The target is a DUF1493 family protein from Pseudomonas.

Target sequence: MSLKTAINLDLGCDGADAEQLMQELEELFVIDFIDYDAYRYFQPEGYDVFLKRRAKGRGDKIPLTIGMLYQAIKAKRWDTQELESL

Starting nanobody, numbered sequentially along the chain: QVQLVESGGGLVRPGGSLRLSCAASGSISSFNGVGWYRQAPGKQRELVARITRSGNINYADSVKGRFTISRDNAKNAVYLQMNSLKPEDTAVYYCNAKSWRGLKDDYWGQGTQVTVSS

In silico complex, binder last:
């Protein structure tokens, strides 16, 4: 597993998994997630996976990488522009 | 729907103190992180302090040692004790609560003005 591994695209983390993960990261590291937008990386809860597969929605999402998580933990802040340019 | 109402702002001289309160009109128990942001004229809104359900805290560097955030779950309230106030602390202070469920609801108060001036 590398800093370039995308939890959403490479490891199959879905929106519900991500909600649990991000809540735990906020609790543990007190990361300011005010700028975080899950729709950039995941489909909303209740989204029809069948429609997503037909539209090939996975390719439309931005990778949420391990490196992004690591940097957000270090900075204690999610800055979408900075993290997505890594 | 949760409504957040700030109070305790006002005018104070440099070196003075203020205590801000944020009262929630609904259940705040589903929110993990709650806290305070501020916005000065012509500037972007910035973090001041956040506190988690278990009491872990993140302060902006500019306020460390001077401000103290606390959370009273029984009263559905968040407080910000601001000591050693400086003119640079002049801003509208906003209470925020973030939900991680579903639609990522952020709840904001209307803001309370803090002015630090001679």
């Amino acid at each position: 597993m590398s800093l370039k591994t995308a939890i959403n695209l490479d490891l199959g983390c879905d929106g519900a998994d991500a909600e649990q993960l991000m809540q735990e990261l906020e609790e543990l590291f007190v990361i300011d997630f005010i700028d975080y937008d899950a729709y950039r990386y995941f489909q909303p809860e209740g989204y029809d996976v069948f429609l997503k597969r037909r539209a090939k929605g996975r390719g439309d999402k931005i990778p949420l990488t391990i490196g992004m998580l690591y940097q957000a933990i270090k900075a204690k802040r999610w800055d979408t522009q900075e993290l997505e340019s890594l | 729907q949760v409504q957040l109402v700030e109070s305790g702002g006002g005018l104070v001289r440099p070196g003075g103190s203020l205590r801000l309160s944020c009262a929630a009109s609904g259940s705040i128990s589903s929110f993990n992180g709650v806290g305070w942001y501020r916005q000065a004229p012509g500037k972007q809104r910035e973090l001041v302090a956040r506190i988690t359900r278990s009491g872990n805290i993140n302060y902006a560097d500019s306020v460390k040692g001077r401000f103290t955030i606390s959370r009273d779950n029984a009263k559905n309230a968040v407080y910000l004790q601001m000591n050693s106030l400086k003119p640079e602390d002049t801003a509208v202070y906003y209470c925020n609560a973030k939900s991680w469920r579903g639609l990522k609801d952020d709840y904001w108060g209307q803001g309370t003005q803090v002015t630090v001036s001679s």

All structures and binding outcomes here are predicted by computation rather than measured.

The first trial puts serine in place of the binder's Arg53, a CDR2 residue that only grazes target Glu27. The variant is predicted to bind more weakly than the starting design, which remains the parent. It has no reliable pose. Losing a positive charge near an acidic surface may matter, but the contacts do not explain the result.

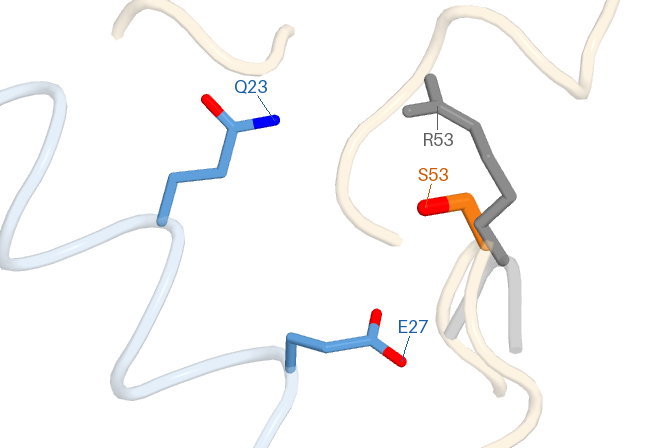
Serine in place of Arg53, overlaid on the parent's pose near target Gln23 and Glu27, with the old side chain gray, the new one orange and target residues blue. Dashes in these pictures mark polar contacts in a single prediction; a bond that most other predictions lack is treated as absent in the text.

Trial 2 combines isoleucine in place of Asn32 (CDR1), phenylalanine in place of Asn58 (CDR2) and tyrosine in place of Gly102 (CDR3). On the target, Asn32 touches Gln23, Asn58 hydrogen-bonds to the Val30 and Lys76 backbones, and the Gly102 backbone bonds to Glu19. Predicted binding is much weaker. No dependable pose emerges, and no single mutation can be blamed.

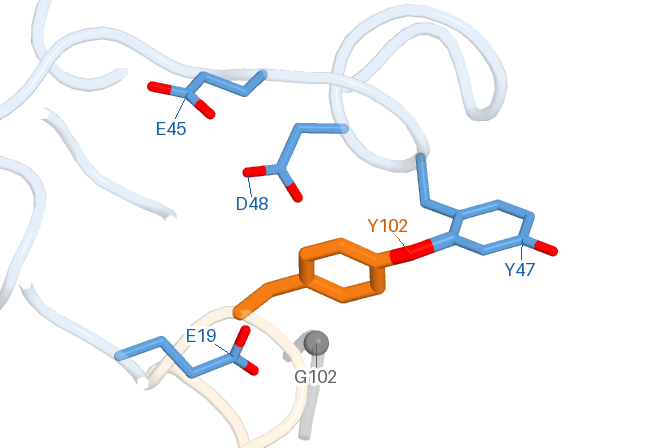
Tyrosine in place of Gly102, with target Glu19, Glu45, Tyr47 and Asp48.

Trial 3 puts leucine in place of both Phe31 and Gly102, and glycine in place of Leu103. Phe31, in CDR1, has no consistent target contact, Gly102 bonds to target Glu19, and Leu103 brushes target Tyr39. This variant is predicted to bind more tightly and becomes the parent. Leu102 keeps the backbone bond and rests against target Glu19, Ala38, Phe42 and Pro44, while positions 31 and 103 stay peripheral. The added packing may help, though the mutations cannot be credited separately.

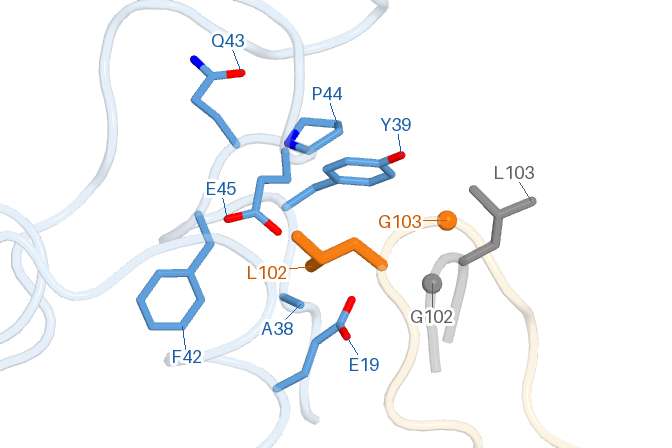
Leucine in place of Gly102 and glycine in place of Leu103, with target Glu19, Ala38, Tyr39, Phe42 and Pro44.

Trial 4 places leucine in place of Lys98, a CDR3 residue lying against target Phe33. Predicted binding tightens, and the mutation is carried forward. Leu98 touches target Glu26, while the binder's Gly103 gains a backbone bond to target Glu19 and its Lys104 engages target Phe33. A compact nonpolar side chain may let CDR3 settle better, outweighing the lost salt bridge between binder Arg50 and target Glu26.

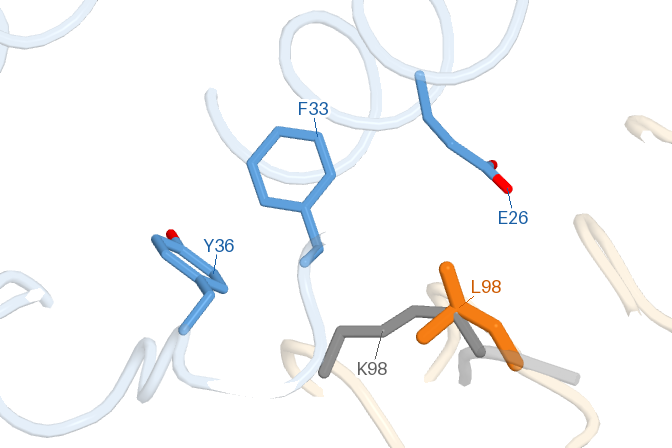
Leucine in place of Lys98, with target Glu26, Phe33 and Tyr36.

Trial 5 tests leucine in place of Lys104, which hydrogen-bonds to the backbone of target Phe33, Ile34 and Tyr36 and lies against both aromatic residues. The variant is predicted to bind about as tightly, so the parent stays. Leucine keeps the aromatic contacts without the bonds, suggesting that packing matters more here.

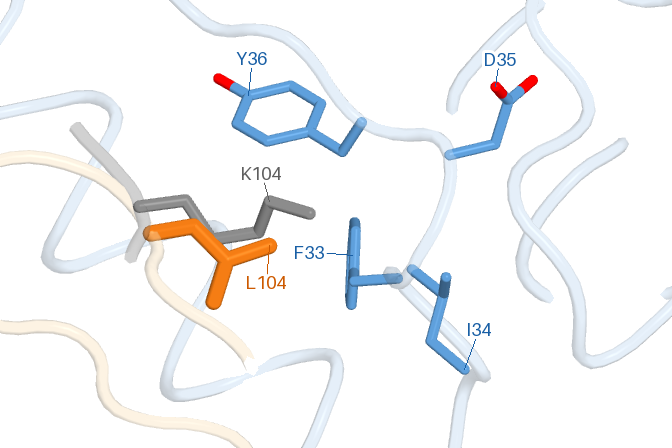
Leucine in place of Lys104, with target Phe33, Ile34, Asp35 and Tyr36.

Trial 6 introduces asparagine in place of Gly33, a CDR1 residue whose backbone bonds to target Glu26. It is predicted to bind much more weakly. Asn33 bonds to target Glu26 and the Ile31 backbone, but binder Asn32, Asn58 and Leu98 lose contacts. A side chain here probably crowds the interface.

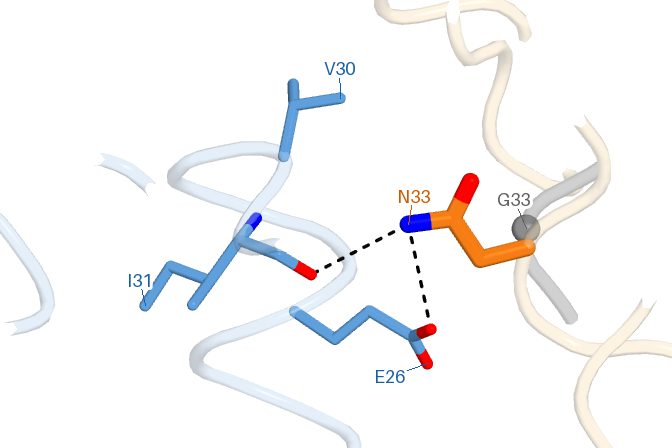
Asparagine in place of Gly33, with target Glu26, Val30 and Ile31.

Trial 7 puts isoleucine in place of Asn58, which touches target Val30 and bonds to its backbone. Much weaker binding is predicted. Ile58 contacts target Val30 and Lys76 but cannot form that bond, and binder Thr52 and Gly103 also lose hydrogen bonds. A branched nonpolar residue seems to suit this site poorly.

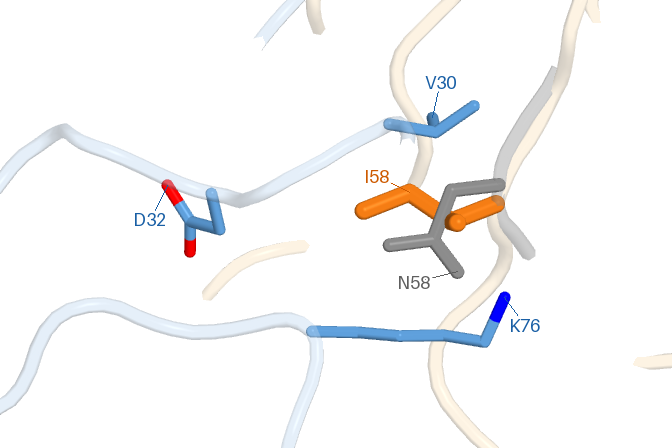
Isoleucine in place of Asn58, with target Val30, Asp32 and Lys76.

Trial 8 has tyrosine in place of Arg53 and valine in place of both Leu98 and Arg101. In the parent, the Arg53 backbone bonds to target Glu27, Leu98 touches target Glu26, and Arg101 in CDR3 skims target Glu19. The variant is predicted to bind far more weakly and lacks a trustworthy pose. Removing two arginines near an acidic helix could contribute, but the effects are not separable.

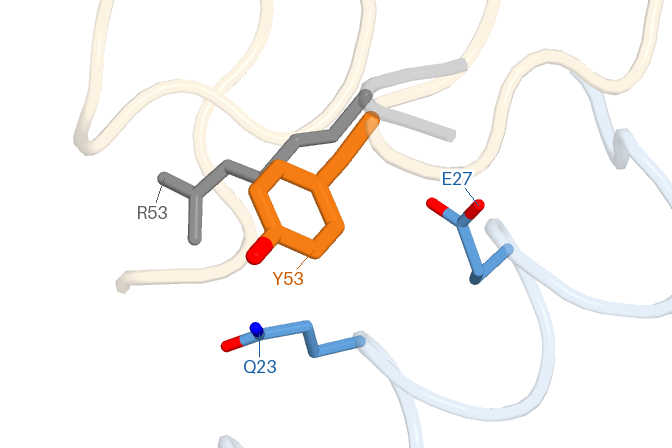
Tyrosine in place of Arg53, overlaid on the parent's pose near target Gln23 and Glu27.

Trial 9 uses arginine in place of Lys104, the residue bonded to the target backbone at Phe33, Ile34 and Tyr36. Predicted binding weakens. Arg104 retains those bonds and adds packing against target Ile34, while binder Asn58 loses its bond to target Val30. The tolerated leucine variant loses that bond too, so the contacts leave the decline unexplained.

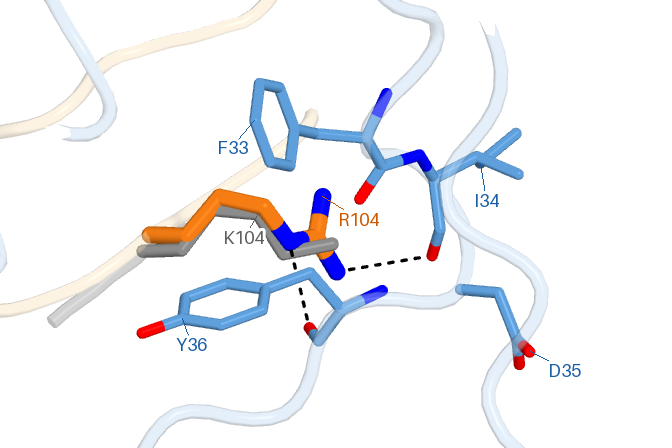
Arginine in place of Lys104, with target Phe33, Ile34, Asp35 and Tyr36.

Trial 10 combines tyrosine in place of Thr52 (CDR2), histidine in place of Leu102 and arginine in place of Lys104. On the target, Thr52 bonds to Glu27 and touches Glu26 and Val30, Leu102 bonds to Glu19 and touches Glu45, and Lys104 holds the backbone around Phe33. The combination is predicted to bind much more weakly. Tyr52 bonds to target Glu26, Arg104 forms a salt bridge with it, and His102 bonds to target Tyr39. Binder Gly33 and Tyr37 lose their hydrogen bonds, so the new pairings appear to displace better ones.

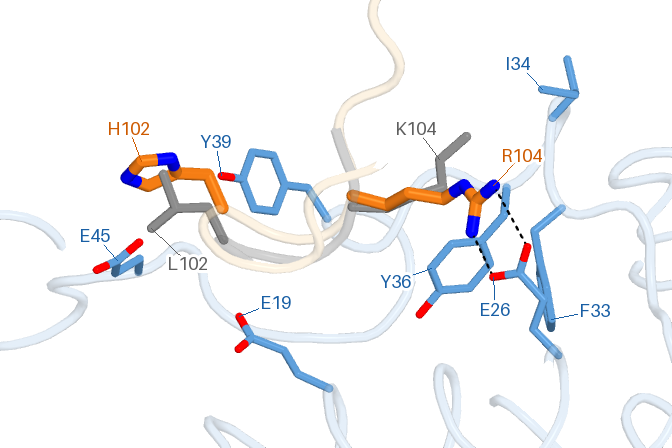
Arginine in place of Lys104 and histidine in place of Leu102, with target Glu19, Glu26, Phe33, Tyr36 and Tyr39.

Trial 11 puts threonine in place of Asn56, a CDR2 residue that hydrogen-bonds to the backbone of target Glu27. Binding is predicted to be far weaker. Thr56 merely rests against target Val30, probably because its shorter side chain cannot reach the backbone as the amide does.

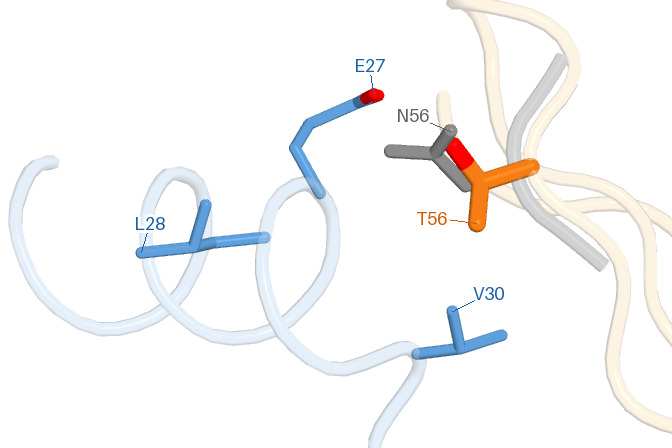
Threonine in place of Asn56, with target Glu27, Leu28 and Val30.

Trial 12 tests serine in place of Asp106, a CDR3 residue in marginal contact with target Ile34. The variant is predicted to bind more tightly and becomes the parent. Ser106 sits against Ile34, and binder Arg50 gains contact with target Val30 and Asp32. A small neutral residue plausibly fits better than a carboxylate beside a hydrophobic side chain in an acidic loop.

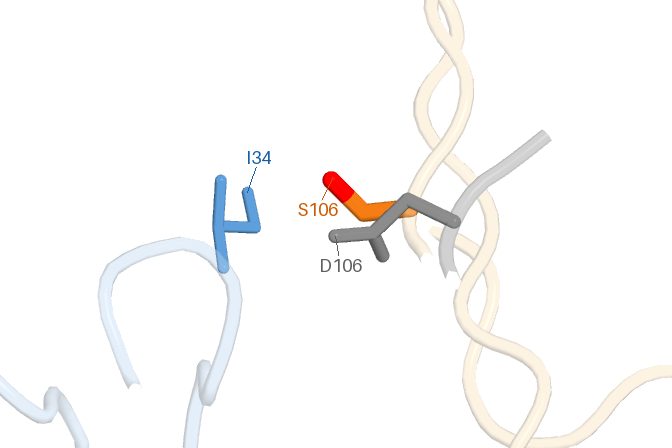
Serine in place of Asp106, with target Ile34.

Trial 13 restores leucine in place of Gly103, whose backbone bonds to target Glu19. The prediction is weaker binding. Leu103 keeps the bond and touches target Gly15, Ala38 and Tyr39, but binder Leu98 loses target Phe33. Glycine may allow a better CDR3 shape, and this reversal suggests that it contributes to the gain in trial 3.

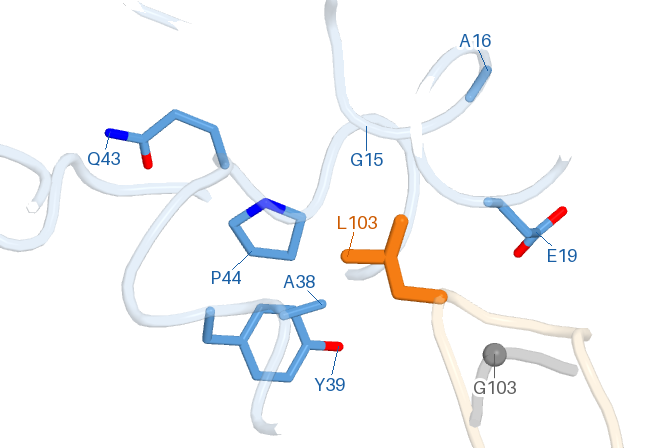
Leucine in place of Gly103, with target Gly15, Glu19, Ala38 and Tyr39.

Trial 14 puts histidine in place of Leu98, which now nestles against target Glu26, Phe33 and Ile34. Predicted binding becomes much weaker. His98 trades that packing for a hydrogen bond to Glu26, and binder Gly33 loses its own bond to that glutamate. As with lysine, a polar residue appears less suitable than leucine.

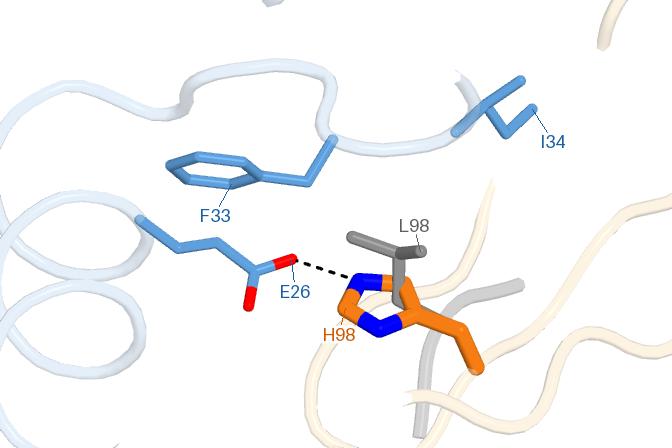
Histidine in place of Leu98, with target Glu26, Phe33 and Ile34.

Trial 15 introduces arginine in place of Gly33, whose backbone bonds to target Glu26. This variant is predicted to bind far more weakly, with no reliable pose. Together with the asparagine result, this suggests too little room for a side chain, even one of complementary charge.

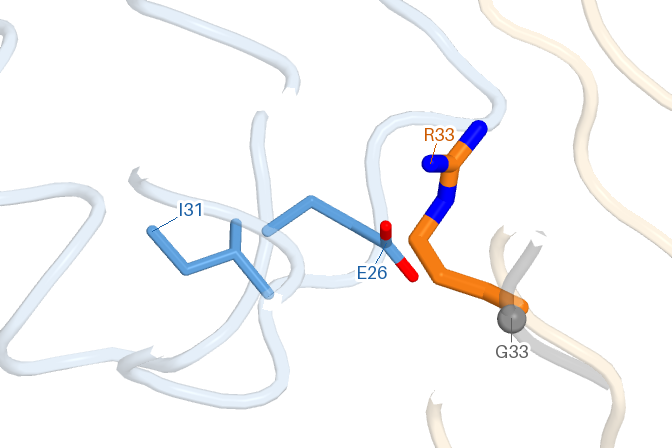
Arginine in place of Gly33, overlaid on the parent's pose near target Glu26 and Ile31.

Trial 16 uses glutamine in place of Asn58, which in this parent touches target Val30 and Lys76. It is predicted to bind more weakly. Gln58 keeps both contacts and bonds to the Val30 backbone, but binder Arg50 loses target Val30 and Leu98 loses target Phe33. The longer amide may shift the binder, so size seems to matter alongside polarity.

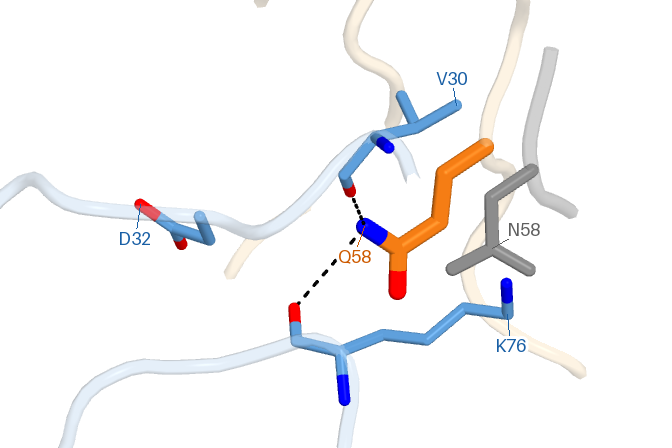
Glutamine in place of Asn58, with target Val30, Asp32 and Lys76.

Trial 17 combines glutamine in place of Arg53, aspartate in place of Ile57 (CDR2) and histidine in place of Leu98. On the target, the Arg53 backbone bonds to Glu27, Ile57 grazes Val30, and Leu98 touches Glu26, Phe33 and Ile34. Much weaker binding is predicted. Gln53 and Asp57 keep their predecessors' contacts, while His98 again swaps packing for a bond to Glu26. Given trial 14, histidine alone could account for the loss.

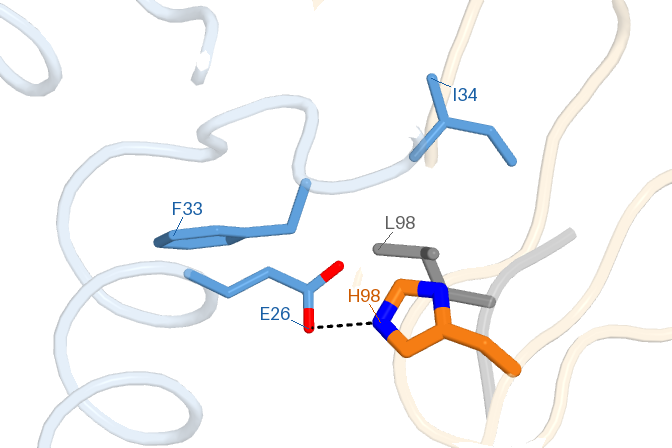
Histidine in place of Leu98 in the combined variant, with target Glu26, Phe33 and Ile34.

The best design comes from trial 12 and carries Leu31, Leu98, Leu102, Gly103 and Ser106. Its modelled interface is confident, and it is predicted to bind far more tightly than the starting design.

Final sequence: QVQLVESGGGLVRPGGSLRLSCAASGSISSLNGVGWYRQAPGKQRELVARITRSGNINYADSVKGRFTISRDNAKNAVYLQMNSLKPEDTAVYYCNALSWRLGKDSYWGQGTQVTVSS

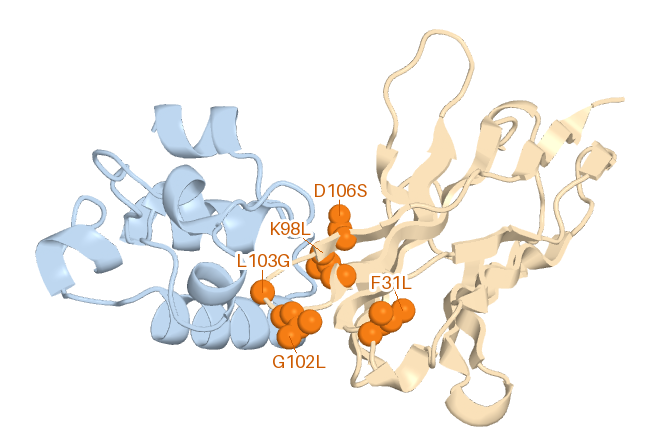
The final complex, with the target pale blue, the binder pale orange and side chains that differ from the start as orange spheres.

The predictions favor a binder that grips the target's acidic helix and the loop after it. Target Glu27 is held by CDR2, through the hydroxyls of Thr52 and Ser54, the Arg53 backbone and the Asn56 amide. Target Glu26 and Glu19 take backbone bonds from binder Gly33 and Gly103, both best left as glycine. Beside target Val30 and Lys76, binder position 58 prefers asparagine.

Around target Phe33 and Ile34, the predictions favor leucine at binder position 98, neutral serine at 106, and lysine or leucine at 104. Binder Trp100 covers target Met22, Gln23, Phe33 and Tyr36, Leu102 meets target Tyr47, and framework Tyr37 and Trp108 flank target Ile34, although these residues' separate contributions are untested. Changes to avoid are added bulk at binder positions 33, 58 and 103, lysine or histidine at 98, arginine at 104, aspartate at 106, and shortening Arg53 or Asn56. Extra hydrogen bonds to the target's glutamates do not by themselves improve predicted binding.